Mutating an antibody Fv against a DUF1653 protein

The target was a DUF1653 domain-containing protein from Pseudomonadaceae.

Target sequence (residues unprefixed): MTTLTELAQHIAQLYPLRDKRVGKRYRVVGELAGMTELEELSGEPRYIRTLALRDRQHWDFMQPMS

Starting Fv (H: heavy, L: light, each numbered sequentially): VH: EVQLVQSGAEVKKPGESLKISCKGSGYSSNFYWIGWVRQMPGKGLEWMGDIFMYLVVAYYSEKFKVQVTISADKSISTAYLQWSSLKASDTAMYYCARIDYRLSGALDYWGQGTLVTVSS VL: DIVMTQTPLSLSVTPGQPASISCRSSQSLVDSDGDNYLHWYLQKPGQSPQLLIYEASKRFEGVPDRFSGSGSGTDFTLKISRVEAEDVGVYYCMQSYTDPLTFGQGTKVEIK

This is the structural model for those sequences.
Amino acid sequence: MTTLTELAQHIAQLYPLRDKRVGKRYRVVGELAGMTELEELSGEPRYIRTLALRDRQHWDFMQPMS
Amino acid sequence: EVQLVQSGAEVKKPGESLKISCKGSGYSSNFYWIGWVRQMPGKGLEWMGDIFMYLVVAYYSEKFKVQVTISADKSISTAYLQWSSLKASDTAMYYCARIDYRLSGALDYWGQGTLVTVSS
Amino acid sequence: DIVMTQTPLSLSVTPGQPASISCRSSQSLVDSDGDNYLHWYLQKPGQSPQLLIYEASKRFEGVPDRFSGSGSGTDFTLKISRVEAEDVGVYYCMQSYTDPLTFGQGTKVEIK
């Protein structure tokens, strides 16, 4: 059965941004004045500096390669 | 298939403005970065800056931040590189490329390039 | 800025013979997870660059297995086991460890 795997892939598409240090997934809600609002799968908000998204060692985009 | 298609070659005079484009296709969303790379005649590659298409937020290398503007229209998946006043030293090939964080920031797909010639 | 230095700058190879290109960075490109932020590109004559190797040693999709990468930290090598006519062009290394993204000067590979 691959139903749980299919669900996990669908969640990764909806919450494509992963914090590599803690393993949590986020979606980008919006940006204003250099600050970006993220939302966890749980609904919890998180605020980061927009330029922090450039940290390729901290953030991962969980997209398919092809 | 992922593709980046750039606007055609340009022949300009010093002092003229120019806006060149890079249209992406083969994506399901705008959740990616498009970078701009300059190649001066007979020279190597230089990263100029990039833009996060989802938020339309640009980042510039220090060398280029006052010389060009990077922008986008995410409704048509298109990034732009723009000069307000071209100089002869802007003569170069300009590439756009996707910055892929899953590949640790490798530039996995490139546009075909836009040749910009600036001469009197 | 991280300076990327390639050697040699030019290479003339008999078809079917191996080729090796070195890339050295002015500081380490490996993170705490052991990932190397070093990538190799080929720009064939008249074409856009294309990705060959990412993360020092991983072959991008569609790239022939005669291309291989090795190294970690500051010293990296691209090898072509048997050079073919379509392999001619300029090879670049690039680091994505920190901004700004920087390329090596390029290594021109020609068929002798």
């Amino acid at each position: 059965m691959t139903t749980l795997t299919e669900l996990a892939q669908h969640i990764a598409q909806l919450y494509p941004l992963r914090d590599k240090r803690v393993g949590k997934r986020y979606r980008v809600v919006g940006e204003l004045a250099g600050m970006t609002e993220l939302e966890e799968l749980s609904g919890e908000p998180r605020y980061i500096r927009t330029l922090a998204l450039r940290d390729r060692q901290h953030w991962d985009f969980m997209q398919p390669m092809s | 298939e992922v593709q980046l298609v750039q606007s055609g070659a340009e022949v300009k005079k010093p002092g003229e403005s120019l806006k060149i484009s890079c249209k992406g296709s083969g994506y399901s969303s705008n959740f990616y970065w498009i970078g701009w790379v300059r190649q001066m005649p007979g020279k190597g590659l230089e990263w100029m800056g990039d833009i996060f298409m989802y938020l339309v937020v640009a980042y510039y290398s220090e060398k280029f931040k006052v010389q060009v503007t990077i922008s986008a229209d995410k409704s048509i998946s298109t990034a732009y590189l723009q000069w307000s006043s071209l100089k002869a030293s802007d003569t170069a090939m300009y590439y756009c490329a996707r910055i892929d964080y899953r590949l640790s920031g490798a530039l996995d797909y490139w546009g075909q390039g836009t040749l910009v010639t600036v001469s009197s | 800025d991280i300076v990327m230095t390639q050697t040699p700058l030019s290479l003339s190879v008999t078809p079917g013979q191996p080729a090796s290109i070195s890339c050295r960075s002015s500081q380490s490109l490996v993170d705490s997870d052991g990932d190397n932020y070093l990538h190799w590109y080929l720009q064939k004559p008249g074409q856009s660059p294309q990705l060959l190797i990412y993360e020092a040693s991983k072959r991008f999709e569609g790239v022939p297995d005669r291309f291989s990468g090795s190294g970690s930290g500051t010293d990296f090598t691209l090898k072509i086991s048997r050079v073919e006519a379509e392999d001619v062009g300029v090879y670049y290394c690039m680091q994505s460890y920190t901004d700004p993204l920087t390329f090596g000067q390029g290594t021109k590979v020609e068929i002798k």

All structures and binding outcomes here came from prediction, and none was measured.

1. H:L55->I + L:Y97->F had a strongly negative predicted effect relative to the starting Fv, which remained the reference. H:L55 in CDR-H2 had rested against target V28 and E31, while L:Y97 in CDR-L3 had contacted Q57 through packing and a backbone hydrogen bond. The mutant could not be placed reliably, leaving the cost of these conservative mutations unexplained.

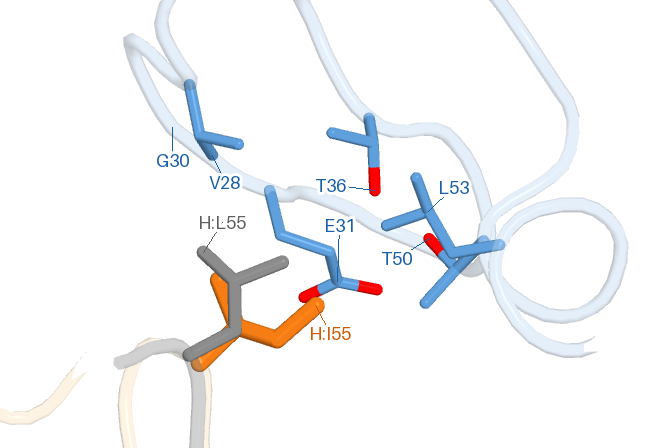
H:L55->I near target V28, G30 and E31, with the old side chain gray, the new one orange and target residues blue. Dashes in these pictures mark polar contacts in a single prediction; the text goes by what most predictions agree on, which may be fewer bonds.

2. H:Y54->K + H:L103->I was expected to reduce affinity sharply. H:Y54 had covered target V28 and hydrogen-bonded to its backbone, whereas H:L103 had no consistent contact. Lysine may have been a poor substitute for a ring beside valine, but the mutant's binding geometry was too uncertain to tell.

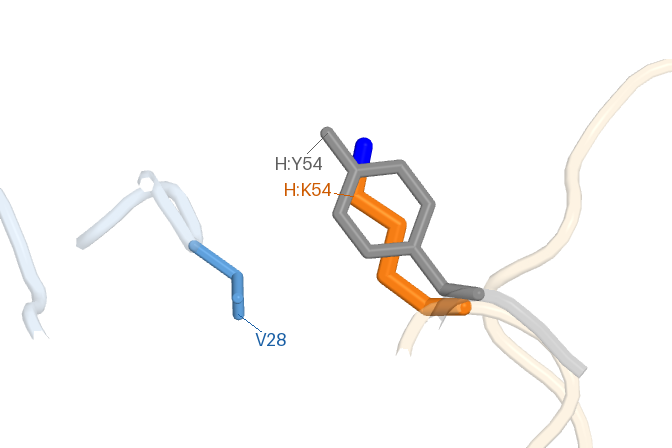
H:Y54->K beside target V28, with the mutant superimposed on the reference pose.

3. H:R102->S + L:Y97->F had a positive predicted effect and became the reference. The CDR-H3 arginine had lain along target F61, M62 and Q63; serine only grazed D60 and F61. L:F97 kept both the packing and the backbone hydrogen bond with Q57, so neither required the tyrosine hydroxyl. These contacts did not explain the gain.

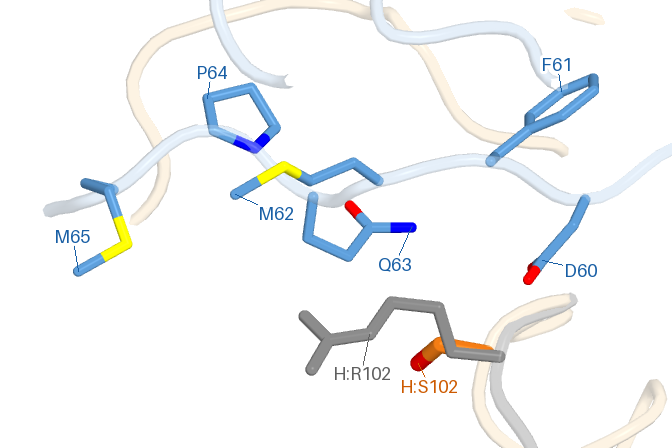
H:R102->S beside target D60, F61, M62 and Q63.

4. For H:D100->E + H:Y101->D, the predicted effect was large and negative. H:E100 gained a hydrogen bond to target Q63, and H:D101 a salt bridge to R56. However, the tyrosine's packing on R56 and F61 and its bond to the L53 backbone disappeared, as did the bonds from L:S96 and L:D99 to R56. The new acid may have competed for an arginine that the light chain already held.

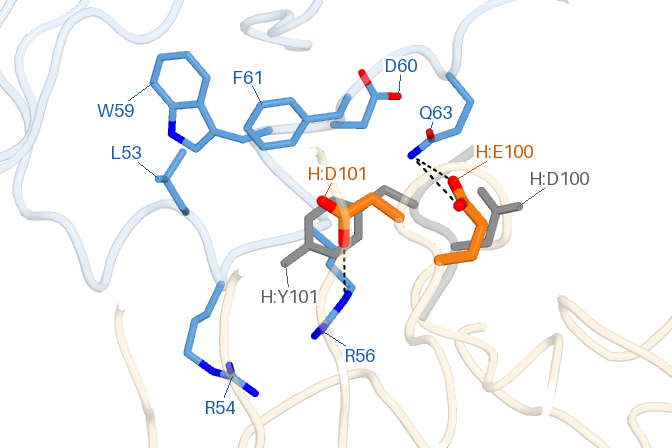
H:D100->E + H:Y101->D near target L53, R56, F61 and Q63.

5. H:V56->P + H:R98->T was expected to enhance affinity greatly, and both mutations were carried forward. Neither residue at H:56 made steady contact, and threonine gave up the arginine's faint contact with target Q63. The gains appeared in CDR-H1, where H:Y27 packed against and hydrogen-bonded to Q63, and H:S28 formed a backbone-to-backbone bond with P64. An indirect change in loop shape was plausible, but neither mutation was isolated.

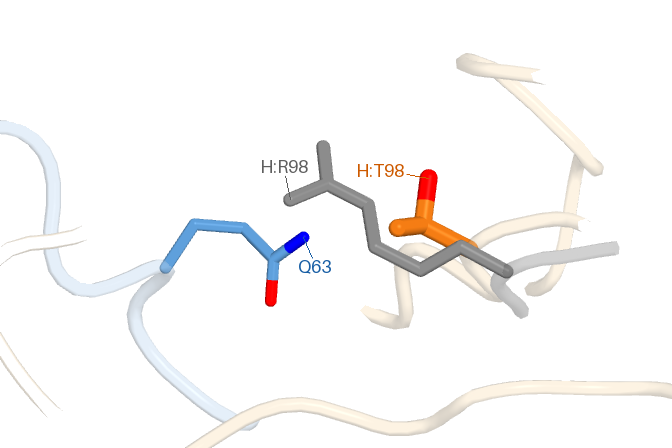
H:R98->T beside target Q63.

6. H:L55->Y + H:D100->G lowered predicted affinity substantially. Tyrosine added target V28 to the leucine's G30 and E31 contacts, while glycine lost most of the aspartate's contact with Q63. H:G26 gained bonding to S66, but H:Y59, H:Y101 and H:S102 lost hydrogen bonds to T50, L53 and D60, respectively. Extra bulk or a looser CDR-H3 could have shifted the fit.

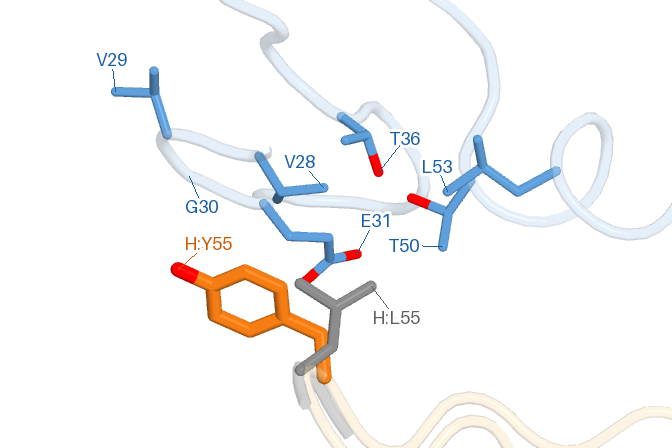
H:L55->Y near target V28, G30 and E31.

7. With H:Y59->F + L:S96->N, the predicted effect was neutral, and the reference stood. Phenylalanine lost the hydroxyl's bond to the target T50 backbone but still lay against L51 and R54. Asparagine kept the backbone bond to R56 and added further hydrogen bonding there. Elsewhere, H:S28 moved from P64 to M65 and H:W33 left L53, so gains and losses may have cancelled.

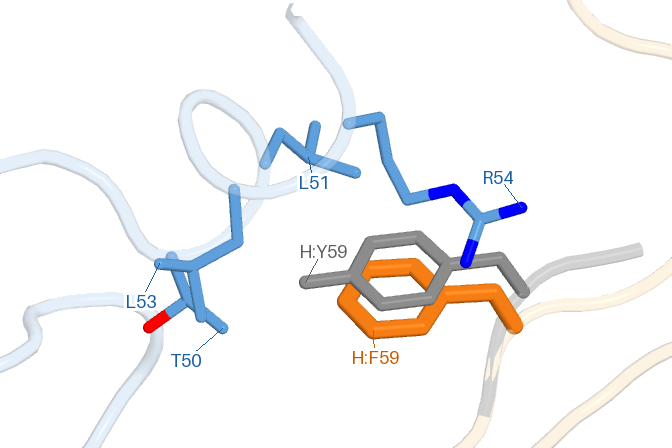
H:Y59->F beside target T50, L51 and R54.

8. H:S28->V + H:L55->H was expected to reduce affinity by a wide margin. Serine had hydrogen-bonded to the target P64 backbone; valine, lacking a hydroxyl, merely leaned on that proline. Histidine added V28 to the G30 and E31 contacts, but H:W33 lost F61, and H:Y59 lost T50 and L51. Either mutation could have been responsible.

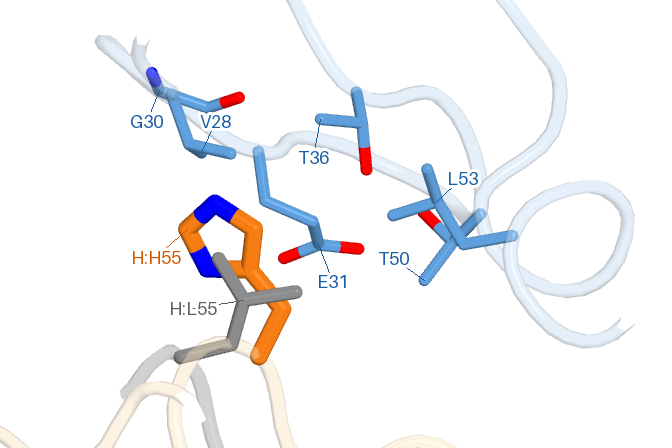
H:L55->H near target V28, G30 and E31.

9. H:Y59->F + H:Y101->R was expected to enhance affinity, making it the new reference. Arginine preserved the tyrosine's packing on target R56 and F61 and extended its backbone hydrogen bonding from L53 to D55 and W59 as well. H:F59 again lost the T50 bond, and H:S28 again moved to M65. A guanidinium group suits clustered backbone carbonyls, which offered a plausible explanation, although arginine was not tested alone.

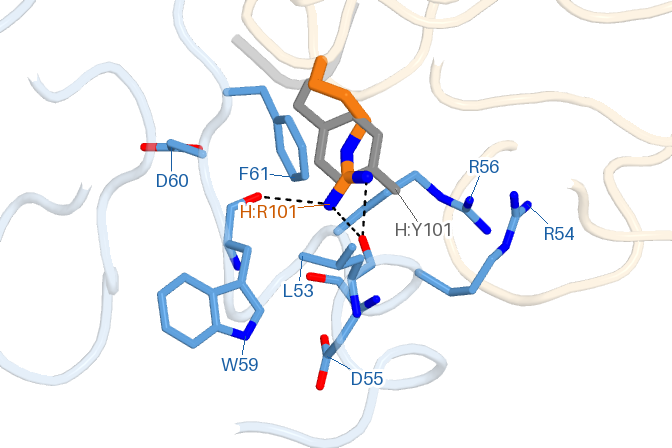
H:Y101->R among target L53, D55, R56, W59 and F61.

10. H:I99->V + H:S104->G left predicted affinity about the same and was not kept. Valine dropped the isoleucine's marginal contact with target Q63, and glycine brushed R56 much as serine had. Neither CDR-H3 side chain seemed to contribute much directly.

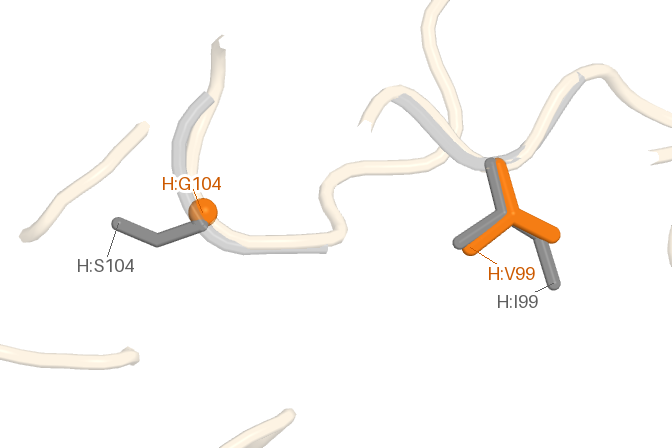
H:I99->V + H:S104->G, with no target residue close enough to draw.

11. For H:S28->L + L:F97->Q, the predicted effect was strongly negative. Leucine lost the serine's packing and hydrogen bonds with target M65. Glutamine lost the phenylalanine's packing and backbone bond with Q57 and only skimmed R56. H:R101 also came close to the like-charged R56, so repulsion may have compounded the losses on both chains.

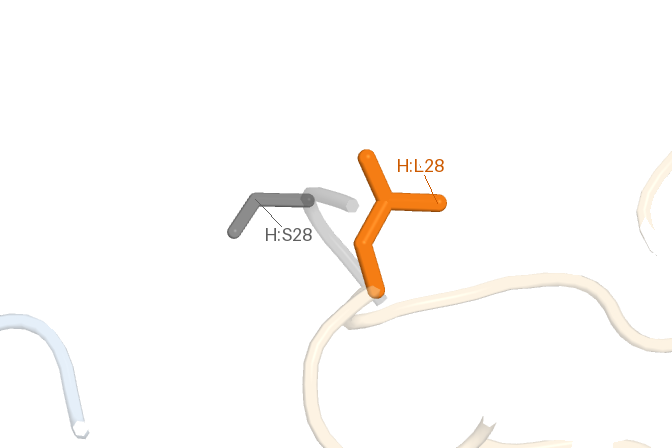
H:S28->L, with the reference binder superimposed on the new pose and no target residue within drawing range.

12. H:L55->Y + L:D99->E was expected to reduce affinity severely. Leucine had sat against target V28, G30 and E31, and the CDR-L3 aspartate had salt-bridged R54 and R56. Glutamate retained the charge but lengthened the reach. No dependable complex emerged, so a size mismatch at either site remained a guess.

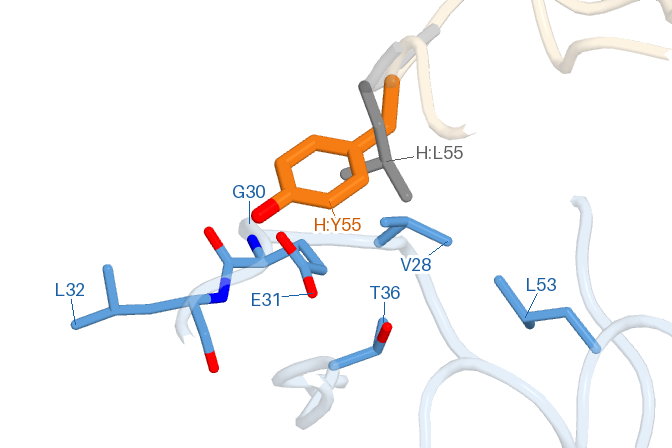
H:L55->Y near target V28, G30 and E31, with the mutant superimposed on the reference pose.

13. H:L55->Y + H:S102->F had a large negative predicted effect. Tyrosine kept target E31 but exchanged V28 and G30 for G34 and T50. Phenylalanine packed against F61, which serine had hardly reached. Meanwhile H:Y27 lost P64 and H:S28 lost its bonds to M65, suggesting that the added bulk displaced CDR-H1 from the target's tail.

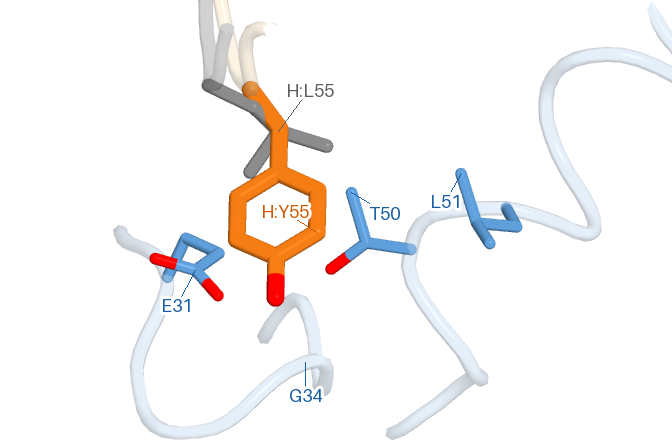
H:L55->Y near target E31, G34 and T50, with the reference binder superimposed on the new pose.

14. H:S29->Y + H:R101->E brought a steep fall in expected affinity. Tyrosine firmed up the serine's slight contact with target P64 and bonded to the Q13 backbone. Glutamate salt-bridged R56 but lost the arginine's bonds to the L53, D55 and W59 backbones, and H:S28 loosened from M65. As in mutant 4, a salt bridge seemed a poor replacement for a hydrogen-bond donor at H:101, though both acids came with another mutation.

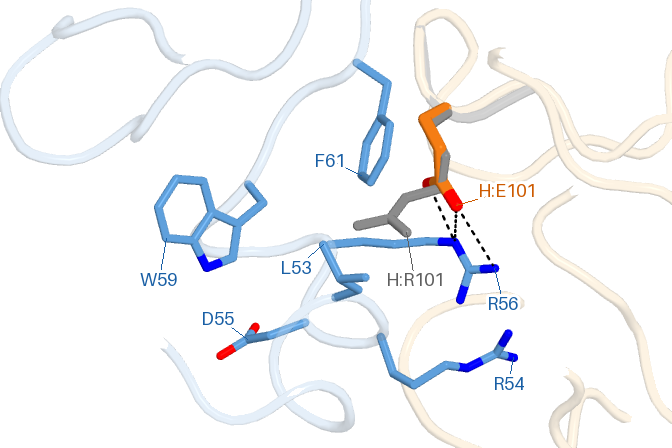
H:R101->E among target L53, D55, R56 and W59.

15. H:F31->L + H:D100->L was expected to reduce affinity greatly. The CDR-H1 phenylalanine had spanned target P16, V28 and F61, whereas leucine reached only P16. H:L100 retained little of the aspartate's contact with Q63, and the bonds from H:Y27 to Q63 and H:R101 to D55 vanished. Poorer hydrophobic coverage and a disturbed CDR-H3 may both have mattered.

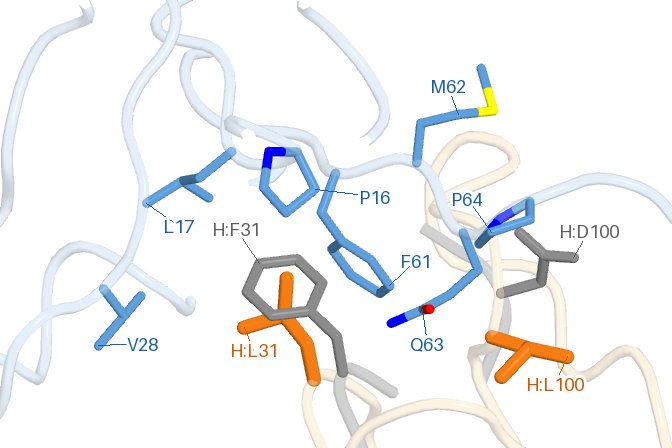
H:F31->L + H:D100->L near target P16, V28, F61 and Q63.

The best design was mutant 9, with predicted affinity far above the start. It carried H:V56->P + H:Y59->F + H:R98->T + H:Y101->R + H:R102->S + L:Y97->F, and its interface was modelled confidently.

Final Fv: VH: EVQLVQSGAEVKKPGESLKISCKGSGYSSNFYWIGWVRQMPGKGLEWMGDIFMYLPVAFYSEKFKVQVTISADKSISTAYLQWSSLKASDTAMYYCATIDRSLSGALDYWGQGTLVTVSS VL: DIVMTQTPLSLSVTPGQPASISCRSSQSLVDSDGDNYLHWYLQKPGQSPQLLIYEASKRFEGVPDRFSGSGSGTDFTLKISRVEAEDVGVYYCMQSFTDPLTFGQGTKVEIK

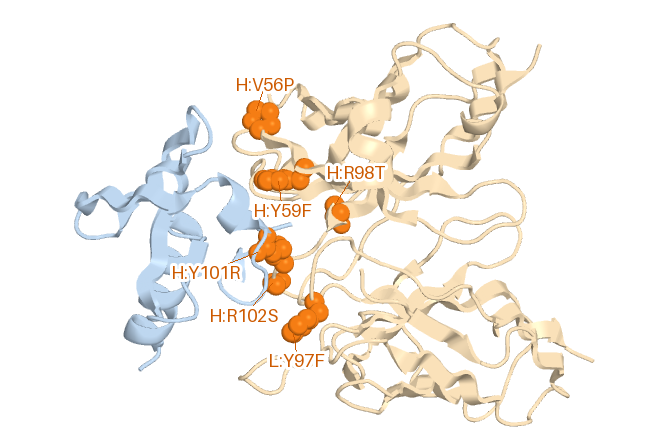
The final complex, with the target pale blue, the binder pale orange and the mutated side chains as orange spheres.

Overall, the predictions favored aromatic side chains at H:31, H:33, H:52 and H:54 over the target's hydrophobic P16, V28, L53 and F61, with further rings at H:59 against L51 and R54 and at L:97 against Q57. They favored aspartate at H:50 for R54 and at L:99 for R54 and R56, but a long hydrogen-bond donor at H:101, where arginine reached the target backbone. H:Y27 and a small, polar H:S28 held the tail from Q63 to S66.

The predictions argued against acids at H:101, hydrophobic replacements at H:28, loss of the rings at H:31, H:54 or L:97, and every tested replacement of H:L55. Because the mutations came in pairs, these preferences remained inferences, but a new local contact repeatedly failed to help when established hydrogen bonds were lost elsewhere.